Interviewer: What is the target, and where does the binder sit?

Designer: It is endoribonuclease YbeY from Planctomycetales. A 66-residue minibinder lies across its strands and neighbouring helices and loops. All structures and binding effects here are computed rather than measured.

Interviewer: The target sequence is: MTNRAVLDIEWYIDGPKIDAKIVEAANWILHRFSLDSLRVSVSLVDDATIRQQNCEQLGHDWATDVISFVIQRSGDSVDGEVIASVDTARRLAEQAGWNLEHELMLYVVHGMLHVVGLDDIEENDRIEMRQLERECLTAIGIAQADSLHERWDDVTY

The starting binder is: MDERKRYFDDDEVAGYLAFLLRVLGISEDRSRIIIEAYRNAADEDSDTRYEIFRSVLREFLRSAAQ

Predicted starting complex, target first:
Amino acid sequence: MTNRAVLDIEWYIDGPKIDAKIVEAANWILHRFSLDSLRVSVSLVDDATIRQQNCEQLGHDWATDVISFVIQRSGDSVDGEVIASVDTARRLAEQAGWNLEHELMLYVVHGMLHVVGLDDIEENDRIEMRQLERECLTAIGIAQADSLHERWDDVTY
Amino acid sequence: MDERKRYFDDDEVAGYLAFLLRVLGISEDRSRIIIEAYRNAADEDSDTRYEIFRSVLREFLRSAAQ
Repeated sequence: MTNRAVLDIEWYIDGPKIDAKIVEAANWILHRFSLDSLRVSVSLVDDATIRQQNCEQLGHDWATDVISFVIQRSGDSVDGEVIASVDTARRLAEQAGWNLEHELMLYVVHGMLHVVGLDDIEENDRIEMRQLERECLTAIGIAQADSLHERWDDVTY
Repeated sequence: MDERKRYFDDDEVAGYLAFLLRVLGISEDRSRIIIEAYRNAADEDSDTRYEIFRSVLREFLRSAAQ
């Protein structure tokens, strides 16, 4: 039996039934990065909740689609938290004519890739992030992964 | 202006924990104890660090979703 990721998924708003796909994505990431342990808490929220996480003391205006926290990254063991907005995913998927669950899965995969150590600030890092997002989404059955990336880049504020 | 922040590395998370505790109305003295427990959890006690943050975050999210 191969190692399995440990997921704790909590919904604070109604949304698509994607818990199983989130688990599949986490297991793909655990295997792809040869981790001994991956533990991720995933929270699905509305736009108002994710915006309340702005904090003047930290000096940043936070993203409204997905936010991630690295709790521990030690050797091949990783713990993290991911918060994703269902409202943002619904709005952008509707604008693009995309499946809501696929858009929301992109946010969750993006967040988990940050948790395991990927970055997307510099161009080369962003290219690697997008490639791994495509690989993961494809592996769990989302065939339109390339088109999601084009719209994802257009969501920044 | 400021760039949009999408992720907090492990050395930034304690500051965010402090923000959550303040929003939840936890006293400064009690918050300091919680943050210190978070920072001082050893690698072999990773469950403590994970559970502290997850619990505080989810209490915040539940109150905000109210």

Each trial mutates the best binder so far, the reference. What comes of Tyr7Phe, Phe19Trp and Asp47Asn?

Designer: Together they are predicted to be neutral. Phe7, on the binder's strand, still meets target Ser68, Val70 and His114 without the hydroxyl. Trp19 keeps only target Gln53, and Asn47 replaces a salt bridge to target Arg39 with a hydrogen bond.

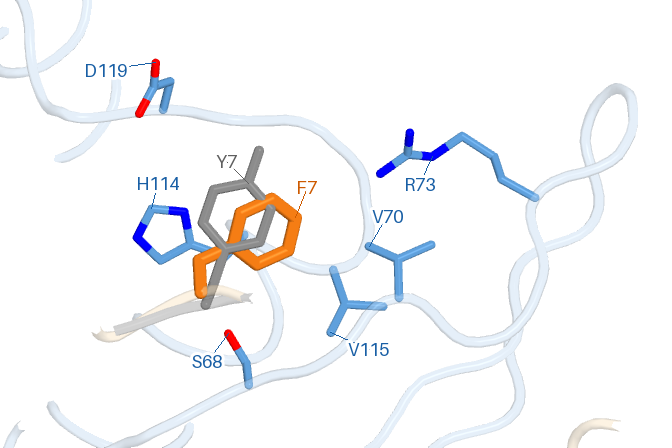
Tyr7Phe, old side chain gray and new orange, with target Ser68, Val70 and His114 in blue. Throughout, dashed lines are the polar contacts of just the one model drawn; the discussion ignores those that don't recur across predictions.

Interviewer: And Asp9Ala with Phe60Leu?

Designer: Predicted affinity holds steady. Loop position 9 only grazes target Val70 either way. In the binder's third helix, the smaller Leu60 loses target Gln52 and scarcely reaches Gln53, suggesting the ring is dispensable.

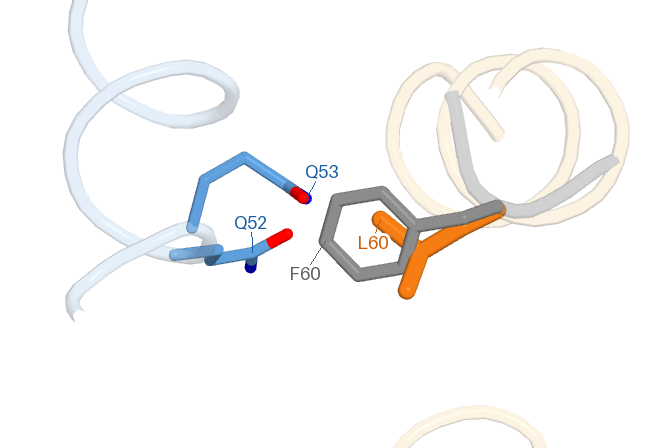
Phe60Leu beside target Gln52 and Gln53.

Interviewer: What about Arg49Gln and Arg54His, in that same helix?

Designer: They score level with the reference. Gln49 still rests against target Ile71. His54 trades a salt bridge with target Asp8 for hydrogen bonds to target Asp8, Ser41 and Glu81, which may compensate.

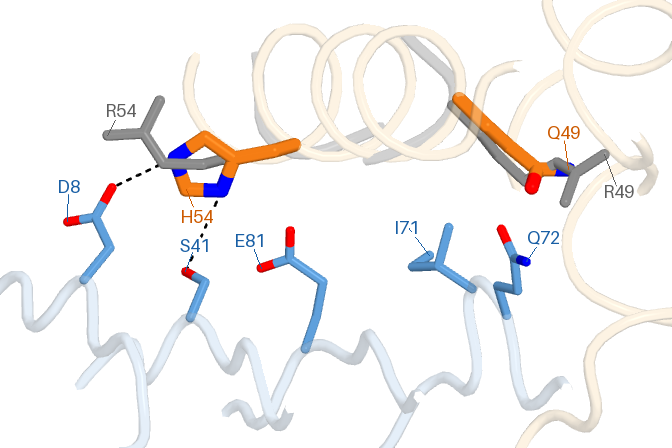
Arg54His and Arg49Gln with target Asp8, Ser41, Ile71 and Glu81.

Interviewer: Arg6Lys with Phe53Val?

Designer: The modelled interaction gets weaker. Lys6 keeps the salt bridge to target Asp65 but leaves Ala63. Binder Phe53 spans target Phe69, Ile71 and Glu81, whereas valine reaches only Ile71. Losing that broad ring is a plausible cause, though neither mutation is isolated.

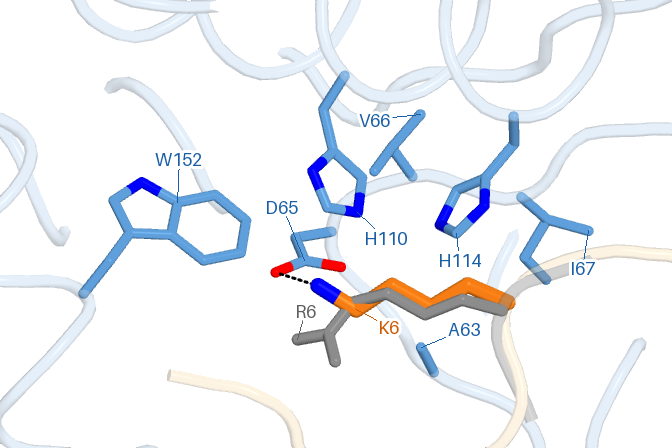
Arg6Lys near target Ala63 and Asp65.

Interviewer: How do Tyr7Ser and Arg54Tyr fare?

Designer: Predicted affinity decreases. Little Ser7 gives up target Ser68 and Val70. Uncharged Tyr54 cannot form a salt bridge with target Asp8, and binder Arg58 loses its own bridge there. Both packing and charge pairing may matter.

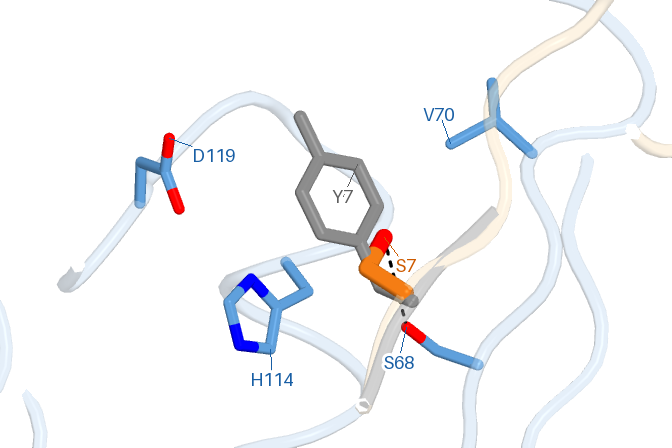
Tyr7Ser with target Ser68, Val70 and His114.

Interviewer: And Asp2Gly with Tyr50Arg?

Designer: That pair is predicted to be neutral. Binder position 2 has no lasting contact. Arg50 leaves target Ser41 and pairs with target Asp8, but sits near the target's positive Arg39, so attraction and repulsion may cancel.

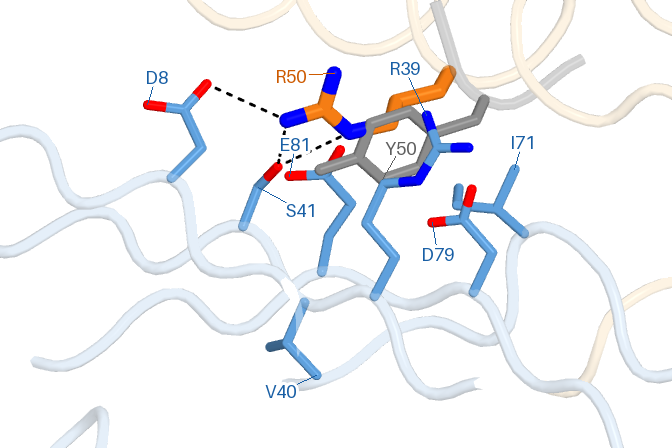
Tyr50Arg among target Asp8, Arg39, Ser41 and Asp79.

Interviewer: Lys5Trp and Arg58Tyr?

Designer: This is expected to be a weaker binder. Loop residue 5 abandons backbone hydrogen bonds with target Asp61 and Ala63 to lie against target Val66, Tyr107, His110 and Trp152. Tyr58 forfeits salt bridges to target Asp8 and Glu10. The new packing apparently cannot repay those losses.

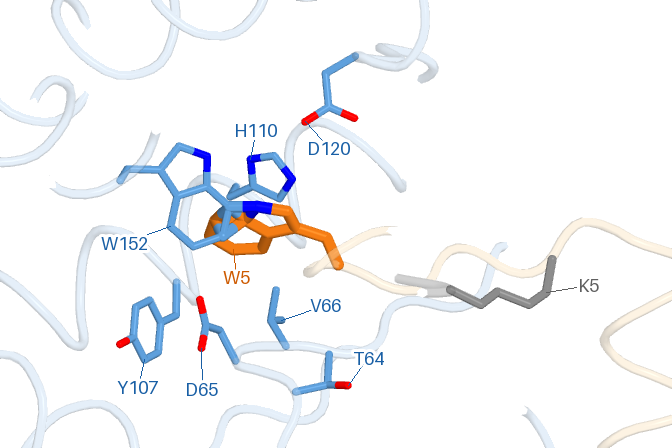
Lys5Trp, with the old binder laid onto the new pose, near target Val66, Tyr107, His110 and Trp152.

Interviewer: What do Glu3Gln, Asp10Asn and Ala65Met do?

Designer: They leave predicted affinity about the same. Gln3 and Asn10 merely brush the target. Met65, near the binder's end, keeps target Tyr12 and extends to Asp46 without evident benefit.

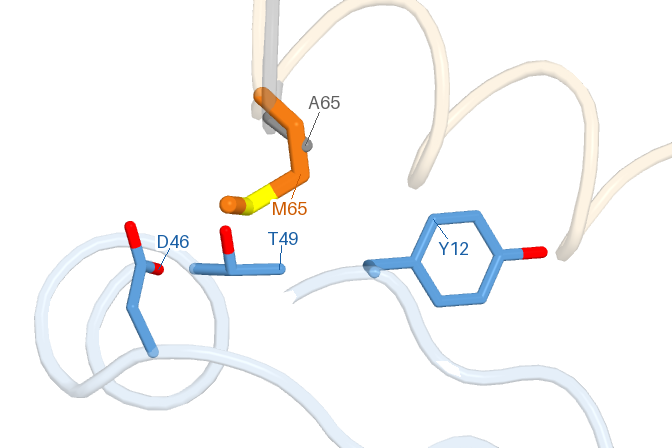
Ala65Met beside target Tyr12, Asp46 and Thr49.

Interviewer: And Phe19Trp with Ala42Leu?

Designer: The pair is predicted to be beneficial, and both enter the reference. Trp19, in the first helix, keeps target Gln53 but loses Cys55 and Trp62. Loop residue Leu42 only skims target Gln72, yet binder Asp43 gains a backbone hydrogen bond to that glutamine and binder Arg49 settles against it. This may explain the gain, although neither mutation appears alone.

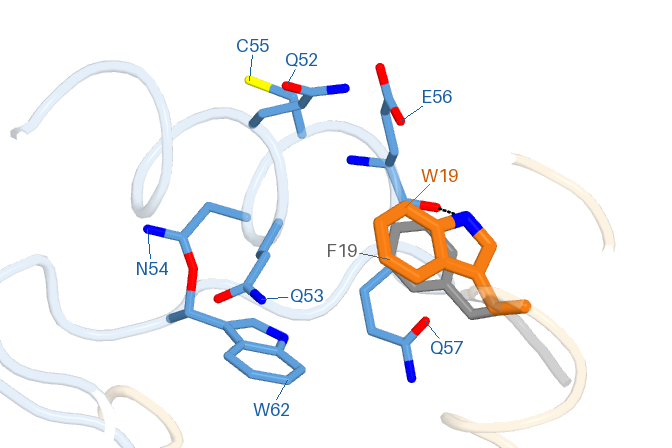
Phe19Trp with target Gln53, Cys55 and Trp62.

Interviewer: Phe8Tyr and Tyr38Met?

Designer: They score below the new reference. On the strand, the more polar Tyr8 loses target Trp62, while nearby binder Lys5 loses its backbone hydrogen bonds to the target. In the second helix, Met38 lets go of target Ile71. Either mutation could be responsible.

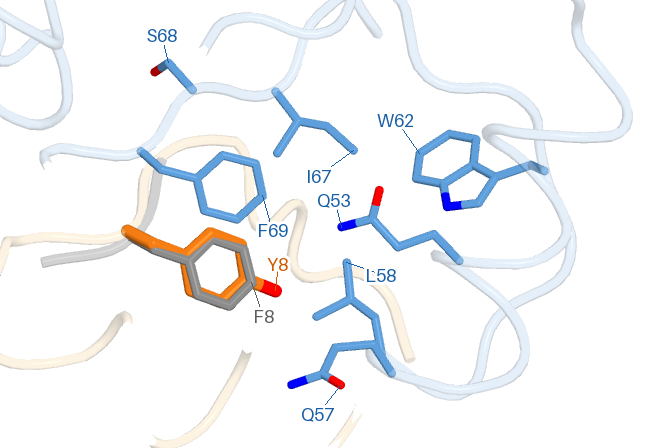
Phe8Tyr among target Trp62, Ile67 and Phe69.

Interviewer: What about Glu3Ala, Asp47Pro and Ala65His?

Designer: The modelled interaction is essentially unchanged. Ala3 meets target Trp62, and His65 adds hydrogen bonds to target Asp46 and Thr49, but Pro47 drops the salt bridge to target Arg39. Gains and losses may balance.

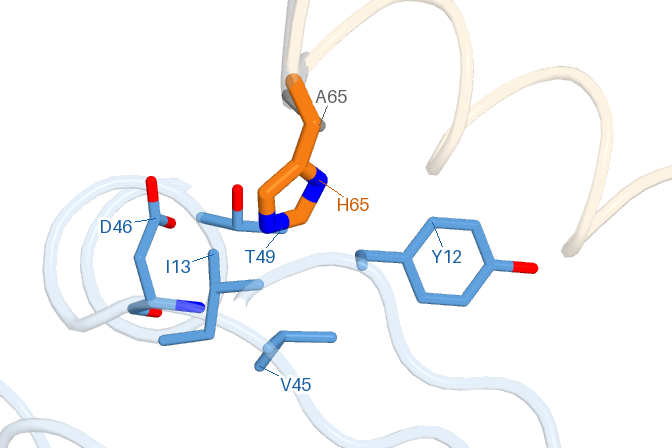
Ala65His with target Tyr12, Val45, Asp46 and Thr49.

Interviewer: Arg49Tyr with Ala65Leu?

Designer: Predicted affinity decreases sharply. Leu65 retains target Tyr12. Tyr49 exchanges a hydrogen bond to the target's Ile71 backbone for bonds to target Gln72 and Asp79, while binder Asp43 loses its bond to Gln72. Since position 65 accepts other large residues, suspicion falls on Tyr49, but the contacts do not explain so large a drop.

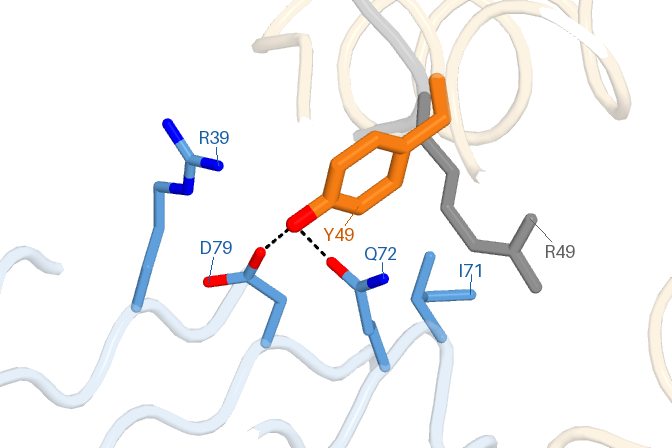
Arg49Tyr beside target Ile71, Gln72 and Asp79.

Interviewer: How about Val23Gly and Leu57Gln?

Designer: They are predicted to be deleterious. Binder position 23 makes no stable contact, but glycine could loosen the first helix. Gln57 loses target Glu81 and puts a polar side chain against target Ile83, which probably suits leucine better.

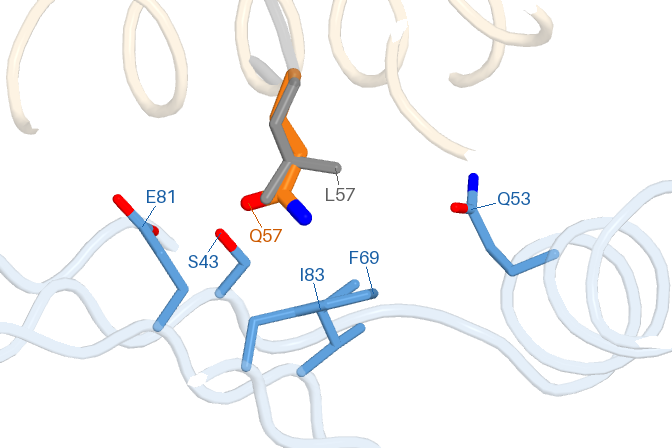
Leu57Gln with target Glu81 and Ile83.

Interviewer: Glu3Asp and Leu61Phe?

Designer: The modelled interaction gets weaker. Asp3 loses only a glancing contact with target Asp61. Phe61 keeps target Tyr12 and Val45 and adds Ser43, Thr49 and Ile83. These contacts leave the decline unexplained, though the ring may crowd the site.

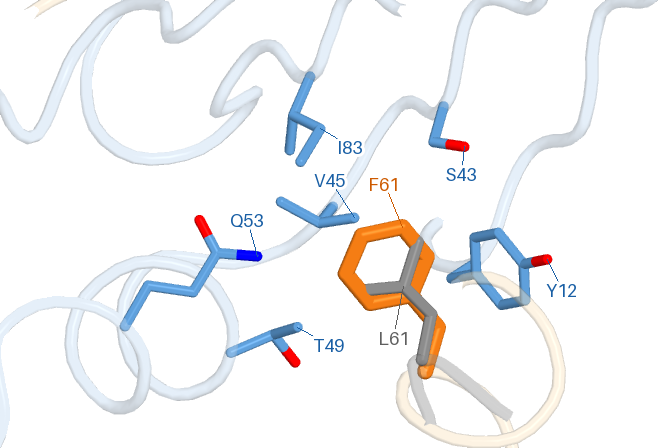
Leu61Phe among target Tyr12, Ser43, Val45, Thr49 and Ile83.

Interviewer: What comes of Asp10Glu, Val13Thr and Ser46Ala?

Designer: Predicted affinity increases, and all three join the reference. In the binder's first helix, the longer Glu10 reaches target Val70 and Gln72 and hydrogen-bonds to the backbone of target Arg73. Thr13, shaped like valine but bearing a hydroxyl, keeps target Phe69 and bonds to the backbone of target Val70. Position 46 stays marginal, so the new bonds are a likely, though unseparated, explanation.

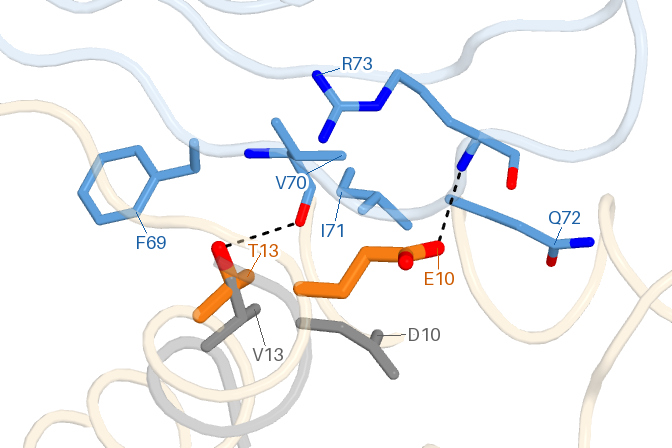
Val13Thr and Asp10Glu along target Phe69, Val70, Gln72 and Arg73.

Interviewer: And Glu10Phe, Asp47Glu and Leu61Val?

Designer: That variant scores far below the reference. Phe10 touches target Ile71 but surrenders glutamate's contacts, including the bond to target Arg73. Glu47 preserves the bridge to target Arg39, and Val61 still meets target Tyr12 and Val45. This points toward binder position 10, although valine may also suit a helix poorly.

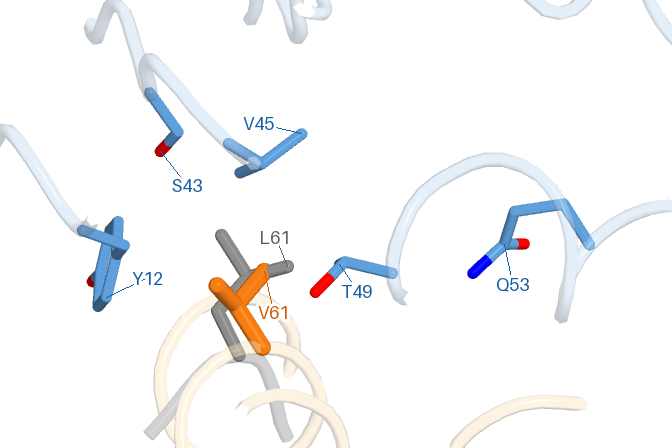
Leu61Val with target Tyr12, Val45 and Thr49.

Interviewer: Glu3Asp with Ser27Pro?

Designer: They are predicted to be neutral. Neither loop position engages the target steadily, before or after. This suggests that Leu61Phe drives the decline when paired with Glu3Asp.

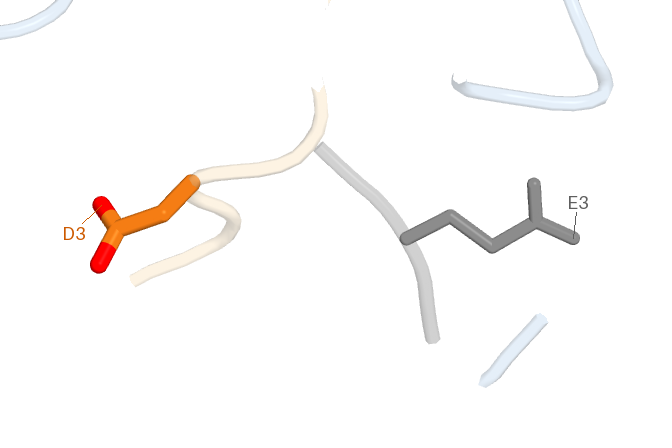
Glu3Asp, with the old binder laid onto the new pose and no target residue close enough to draw.

Interviewer: Which design comes out best overall?

Designer: The one carrying Asp10Glu, Val13Thr, Phe19Trp, Ala42Leu and Ser46Ala. It is expected to be a stronger binder than the start, and its interface is modelled with confidence.

Its sequence is: MDERKRYFDEDETAGYLAWLLRVLGISEDRSRIIIEAYRNALDEDADTRYEIFRSVLREFLRSAAQ

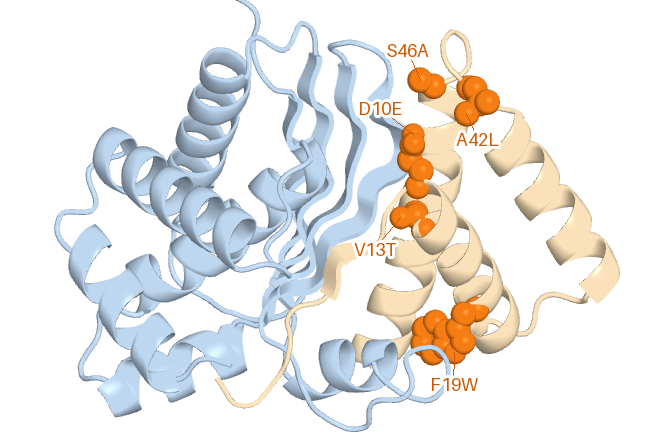
The final complex, target pale blue and binder pale orange, with side chains that differ from the start as orange spheres.

Interviewer: So what does this target want from a binder?

Designer: The predictions favor a close grip on the target stretch from Ser68 to Arg73. The binder supplies a paired strand with an aromatic residue at 7 and phenylalanine at 8, backbone-seeking hydrogen bonds from Glu10 and Thr13, and Tyr38, Arg49 and Phe53 around target Ile71. Trp19 and Leu42 are favored as a pair.

Along the binder's third helix, they favor Arg58 facing the target's acidic Asp8 and Glu10, arginine or histidine at 54, and medium-sized hydrophobic leucines at 57 and 61. Binder positions 47, 50, 60 and 65 appear more forgiving. Because the mutations come in groups, the cautions are inferences: avoid shrinking the rings at 7 and 53, putting glycine in the first helix, making 57 polar, or placing bulky aromatics at 10, 49, 58 or 61.